Mutations in a minibinder designed against 6,7-dimethyl-8-ribityllumazine synthase

The target was 6,7-dimethyl-8-ribityllumazine synthase from Pseudomonadota.

Target sequence: MNWKLSNIDRSSYRLRIICSLFNEKYTNRLLADSCSELKLYGIESPQVKITKVPGALEIPFVISRISVYENCDGILALGCILRGETYHFEIVANESARGIQEVSCNKNIPCINGILTVENETQAFERSVSKGRSFAKALIYMVDLSKSLEKERKE

Starting binder sequence: GKYNLLDFIAYRLGIDAALDRIFPDLPPEERERLKAIYDAGQSLELADFAERHRERIEAYARRHFPPEVLERIRRAYEQ

Predicted starting complex, target first:
Amino acid sequence: MNWKLSNIDRSSYRLRIICSLFNEKYTNRLLADSCSELKLYGIESPQVKITKVPGALEIPFVISRISVYENCDGILALGCILRGETYHFEIVANESARGIQEVSCNKNIPCINGILTVENETQAFERSVSKGRSFAKALIYMVDLSKSLEKERKE
Amino acid sequence: GKYNLLDFIAYRLGIDAALDRIFPDLPPEERERLKAIYDAGQSLELADFAERHRERIEAYARRHFPPEVLERIRRAYEQ
């Protein structure tokens, strides 16, 4: 998806990326690709704080803490869930997504679910080198939108 | 992401095998540095190295992987 992002000053943005350590070889590639794309749109490394967690199911807890205790403009969740590596593939995928969306909606903070759910190692590699920029663009888009909606509310 | 055929080859063979087969004459210090870069997932620095040695890496890849695999990987990076 090729959204058009405005040419605006994003130097004040404070972002968080929460990375799953499970399947970290793929998640690390997603992270690098995402951070590179954020830089292209004016979001430098000091503006992004990265936290690692054991797995996708632990991501919603960290997002919840950020939503309560930090001045954060948006959150990107990164992970990789590979069918066959976990007994409960669908449970991990569905409940992590549900937890992320619940916090995002309840706390009015943009959250992008960048947790890959893949059938095999080939998909995992190919998506890990291609999807990080898409997730980063979605994050930027939603943070831009969130700030615009807040400006409209105050008017 | 930036196209990086060395990253793909290291994914398929392991970083040690990839470096041994493509760059058998690499100084030990540079070999260890590249391995650390790869293990840390520093894809941009690895890609810069890969671009400087593009011809050698591509020649190895064409001899050892089917063309359809290589095209599929190229497309993945270009998305």

All structures and binding outcomes here were predicted by computer, not measured.

Trial 1 changed binder Gly41 to Val and Tyr77 to Val. Computed against the parent (the best design so far, here the starting one), the pair was strongly negative for binding. Gly41, in a loop, had only grazed target Ala32, while Tyr77, in helix 5, had rested on target Val129. The variant could not be placed reliably on the target. Valine may have strained the loop or failed to replace the aromatic ring, but the two effects could not be separated.

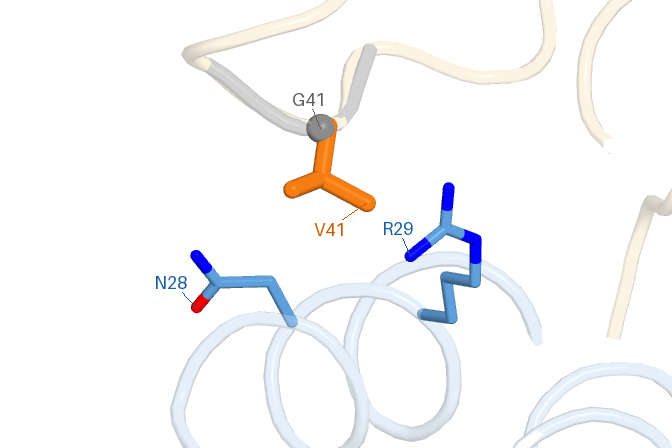
Binder Gly41 to Val, overlaid on the parent's pose, with the old residue in gray, the new one in orange, and target Asn28 and Arg29 in blue. These views use one predicted model apiece and draw its polar contacts as dashes; the discussion ignores those that don't recur across predictions.

Trial 2 combined binder Tyr11 to Asn with Arg72 to Thr. The variant's predicted grip on the target was much looser than before. In helix 1, Tyr11 had lain against target Tyr26 and Phe125 and hydrogen bonded to Tyr26 and the Glu121 backbone. In helix 5, Arg72 had formed a salt bridge with target Glu126. Both replacements were shorter and probably could not span the same distances, although no dependable complex emerged to show this.

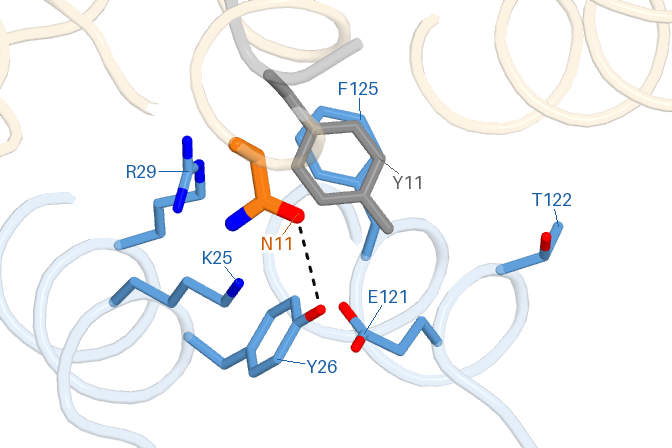
Binder Tyr11 to Asn, with target Lys25, Tyr26, Arg29, Glu121, Thr122 and Phe125.

Trial 3 changed binder Gly1 to Gln and Arg72 to Glu, and the modelled grip on the target loosened. The backbone of Gly1 had made hydrogen bonds to target Asp33 and Val129. Glutamate at position 72 put a negative charge where arginine had paired with target Glu126, so repulsion was a plausible cause. However, the variant's placement was uncertain, and neither mutation was tried alone.

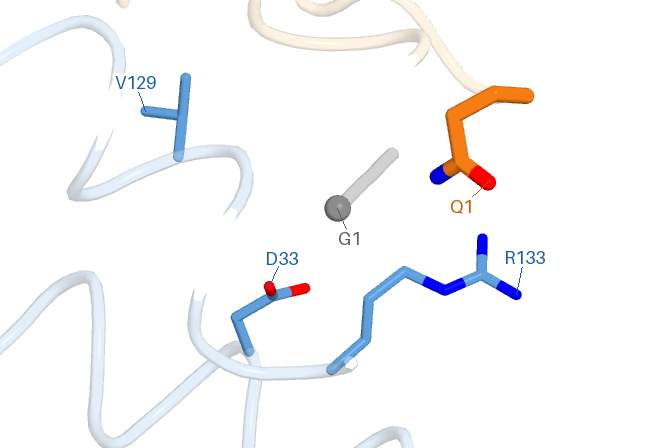
Binder Gly1 to Gln, overlaid on the parent's pose, with target Asp33, Val129 and Arg133.

In trial 4, binder Tyr38 to Ile, in helix 3, appeared to have little effect on predicted binding. The tyrosine's hydrogen bond to target Arg29 gave way to a backbone one. Elsewhere, binder Tyr11 stopped packing against target Tyr26 but gained a hydrogen bond to the target's Thr122 backbone, binder Ala40 made a backbone hydrogen bond to target Asn28, and binder Leu44 met target Ala32. These shifts may have offset one another, and the parent was retained.

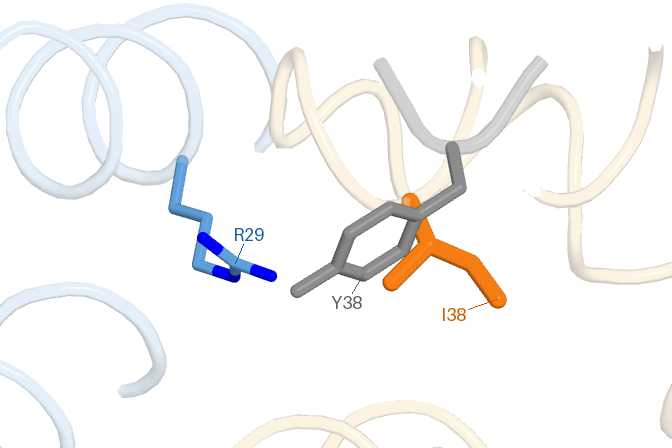
Binder Tyr38 to Ile, with target Arg29.

Trial 5 changed binder Tyr11 to Trp, and predicted affinity went up. Tryptophan kept the hydrogen bond to target Tyr26 and the packing against Tyr26 and Phe125. It gave up the bond to the target's Glu121 backbone but now lay against both Glu121 and Thr122. The larger indole ring probably helped by covering more surface while still offering a hydrogen bond donor. This variant became the parent.

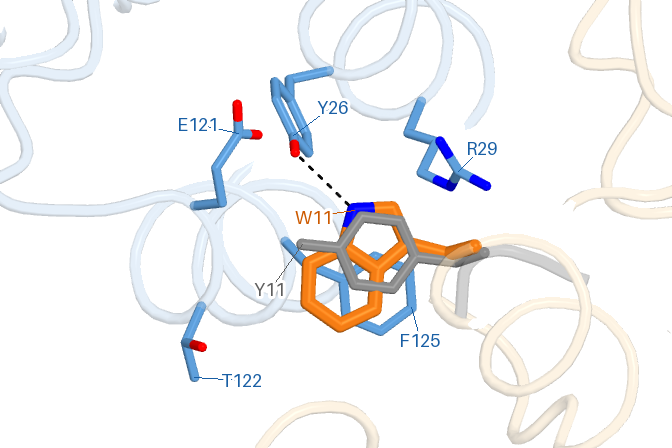
Binder Tyr11 to Trp, with target Tyr26, Arg29, Glu121, Thr122 and Phe125.

In trial 6, the computed binding outcome for binder Phe8 to Met was a large loss relative to the parent. Phe8, in helix 1, had sat against target Phe125, and the methionine variant had no trustworthy bound arrangement. Methionine is also hydrophobic, so the result suggested that this position needed the flat, rigid shape of an aromatic ring.

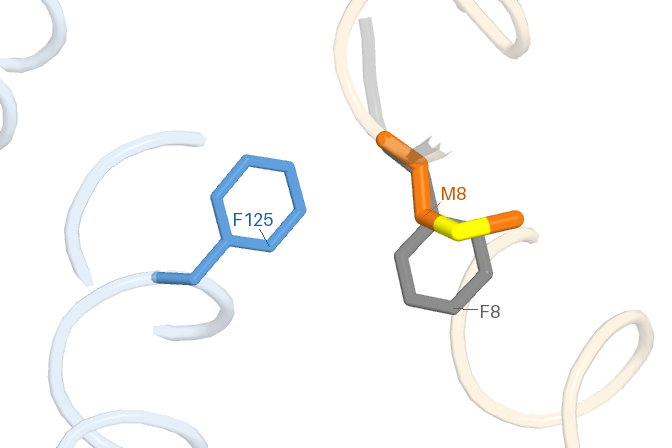
Binder Phe8 to Met, with target Phe125.

Trial 7 changed binder Phe8 to Tyr. Computed against the parent, the mutation was positive for binding. Tyrosine kept the ring and met target Phe125 as phenylalanine had. The added hydroxyl showed no new partner on the target, so the contacts did not explain the gain. Tyr8 was carried forward with Trp11.

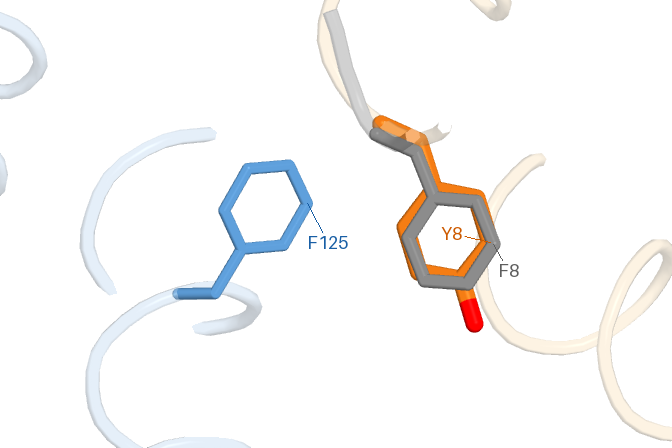
Binder Phe8 to Tyr, with target Phe125.

Trial 8 changed binder Trp11 to Phe, and the variant's modelled grip was looser than before. Phenylalanine still covered target Glu121, Thr122 and Phe125, but it lost both the hydrogen bond and the packing with target Tyr26. A smaller ring without a donor apparently served only one side of this patch.

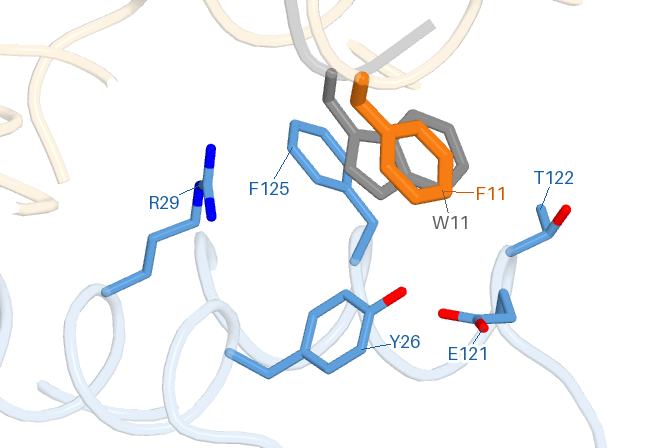
Binder Trp11 to Phe, with target Tyr26, Arg29, Glu121, Thr122 and Phe125.

Trial 9 changed binder Trp11 to Tyr, restoring the starting residue alongside Tyr8. The predicted grip on the target loosened sharply. Tyrosine kept the hydrogen bond to target Tyr26 and still touched Tyr26 and Phe125, but no longer packed against Glu121 or Thr122. Since phenylalanine had cost less, covering those two target residues may have mattered more than the hydrogen bond. Tryptophan did both and stayed in the parent.

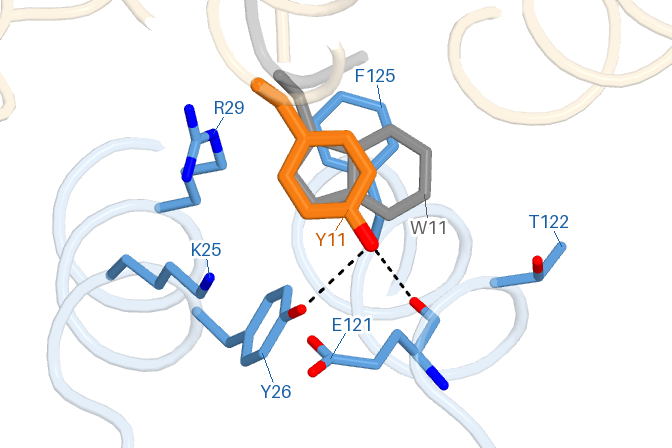
Binder Trp11 to Tyr, with target Lys25, Tyr26, Arg29, Glu121, Thr122 and Phe125.

In trial 10, binder Tyr77 to Leu appeared to impair predicted binding severely. In the current parent, Tyr77 lay across target Phe125 and Val129 and made a backbone hydrogen bond to target Arg133. No reliable complex was obtained with leucine, which kept the hydrophobic character but presumably lacked the ring's reach and broad face.

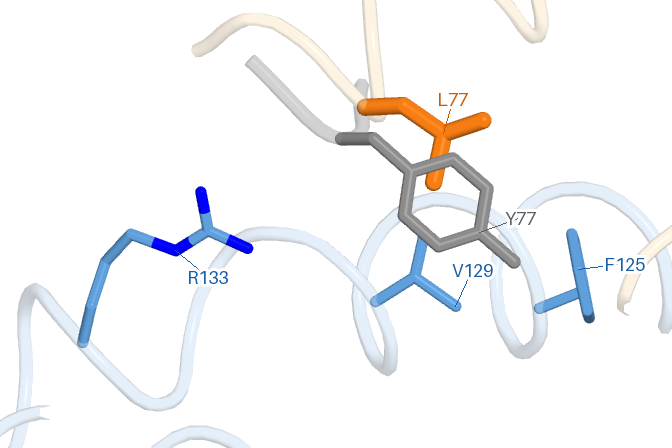
Binder Tyr77 to Leu, with target Phe125, Val129 and Arg133.

Trial 11 changed binder Tyr77 to Ile, and predicted affinity fell steeply. The backbone hydrogen bond to target Arg133 survived, but the packing against target Phe125 and Val129 disappeared. Binder Trp11 also stopped resting on target Tyr26. This suggested that the value of Tyr77 lay largely in its side chain, which may also have steadied the fit elsewhere.

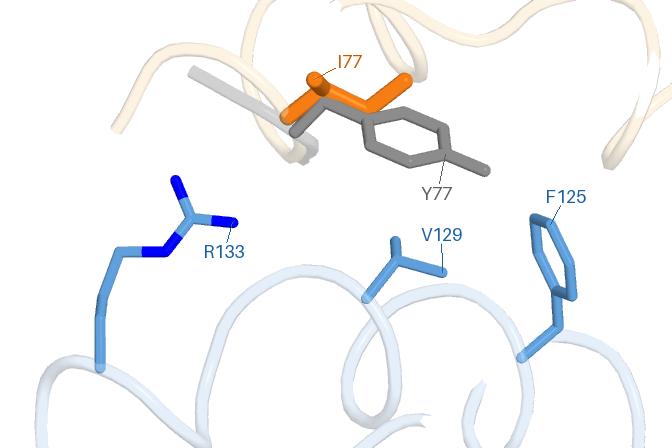
Binder Tyr77 to Ile, with target Phe125, Val129 and Arg133.

Trial 12 paired binder Tyr8 to Phe with Gln79 to Leu. Relative to the parent, the computed binding outcome was a large loss. Phe8 still met target Phe125. At the binder's C terminus, Gln79 had made a backbone hydrogen bond to target Arg133, whereas leucine only brushed target Ser130 and Ser134. Binder Tyr77 also lost its bond to Arg133, while binder Ser43 gained one to target Asp33. Undoing trial 7 probably accounted for some of the loss, but the share due to Leu79 was not isolated.

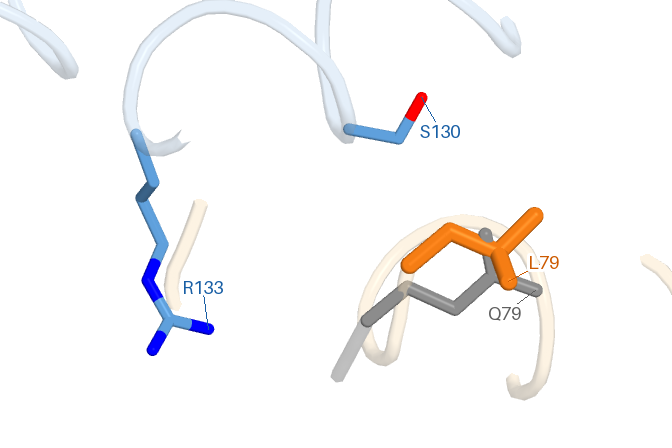
Binder Gln79 to Leu, with target Ser130 and Arg133.

Trial 13 changed binder Asp7 to Asn, in helix 1. The computed result against the parent was strongly negative for binding. Aspartate had formed a salt bridge with target Arg29 and touched target Phe125, whereas asparagine hydrogen bonded to Arg29 and leaned on it. Binder Ser43 gained a hydrogen bond to target Asp33, but binder Gly1 and Tyr77 lost their backbone bonds to target Asp33 and Arg133, respectively, and binder Trp11 lost its packing with target Tyr26. Because the two side chains are similar in size, the missing charge was the likeliest cause.

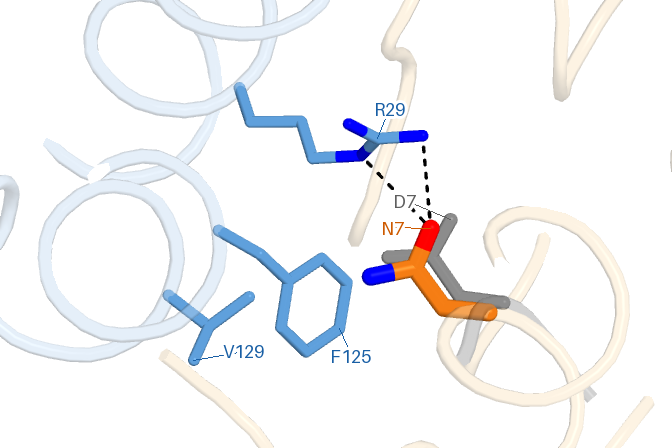
Binder Asp7 to Asn, with target Arg29, Phe125 and Val129.

Trial 14 changed binder Arg72 to Gln, and the variant's expected grip was looser than the parent's. Arginine had both lain along target Glu126 and paired with its charge, while glutamine made only a hydrogen bond to it. As in trial 13, a neutral amide seemed a poor substitute for a charged partner.

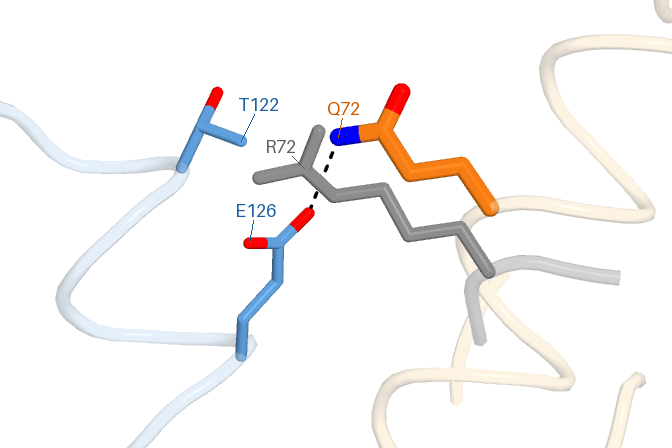
Binder Arg72 to Gln, with target Thr122 and Glu126.

Trial 15 changed binder Tyr77 to Glu, and the modelled grip loosened greatly. The variant's position on the target could not be established. Glutamate removed the ring that had covered target Phe125 and Val129, and burying a charge on that nonpolar surface would probably have been costly, even with target Arg133 nearby.

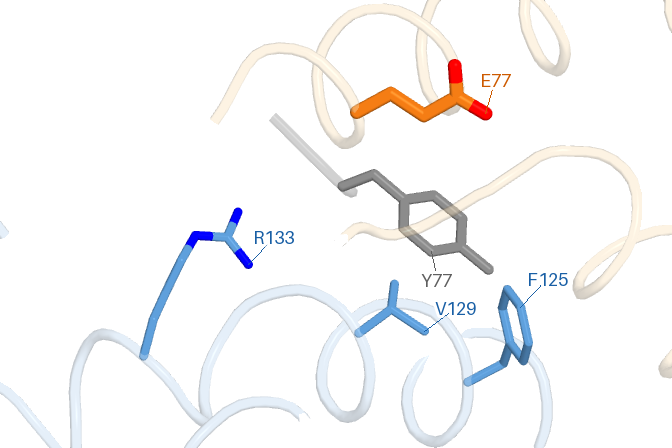
Binder Tyr77 to Glu, overlaid on the parent's pose, with target Phe125, Val129 and Arg133.

Trial 16 combined binder Leu44 to Phe with Glu78 to Leu. The predicted binding outcome was a gain over the parent. In helix 4, Leu44 had only skimmed target Ser36, whereas phenylalanine settled against target Ala32. Position 78, in helix 5, had marginal contact with target Arg133 both before and after, and binder Ala76 lost its packing with target Glu126. The new ring contact may have helped, but neither mutation could be credited alone. Both were carried forward.

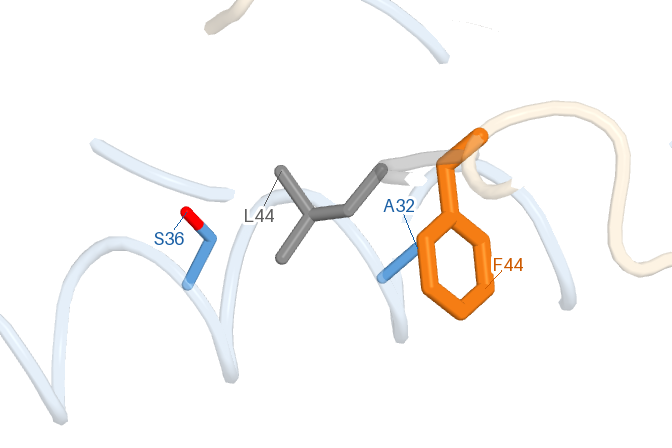
Binder Leu44 to Phe, with target Ala32 and Ser36.

The trial 16 variant was the best design overall and was predicted to bind far better than the starting binder. It carried Phe8 to Tyr, Tyr11 to Trp, Leu44 to Phe and Glu78 to Leu, and its interface was modelled with confidence.

Final binder sequence: GKYNLLDYIAWRLGIDAALDRIFPDLPPEERERLKAIYDAGQSFELADFAERHRERIEAYARRHFPPEVLERIRRAYLQ

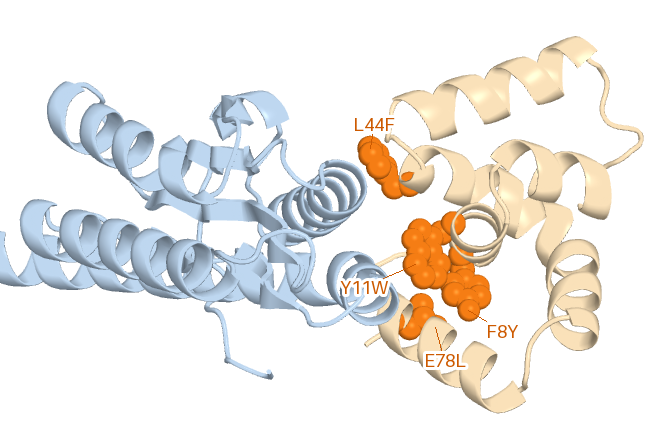
The whole final complex, with the target in pale blue, the binder in pale orange, and the side chains that differ from the start as orange spheres.

The predictions favored a binder that gathered aromatic rings around target Phe125. These were Tyr8, Trp11, which also spanned target Tyr26, Glu121 and Thr122, and Tyr77, which also covered target Val129. Binder Ile73 joined this cluster but was never varied. Around it, the predictions favored complementary charges, with binder Asp7 facing target Arg29 and binder Arg72 facing target Glu126. Binder Phe44, against target Ala32, and binder Leu78 were favored as a pair, while position 38 accepted either tyrosine or isoleucine. The binder changes to avoid, by these predictions, were nonaromatic side chains at positions 8 and 77, even hydrophobic ones, a smaller ring at position 11, and removal of the charge at position 7 or 72.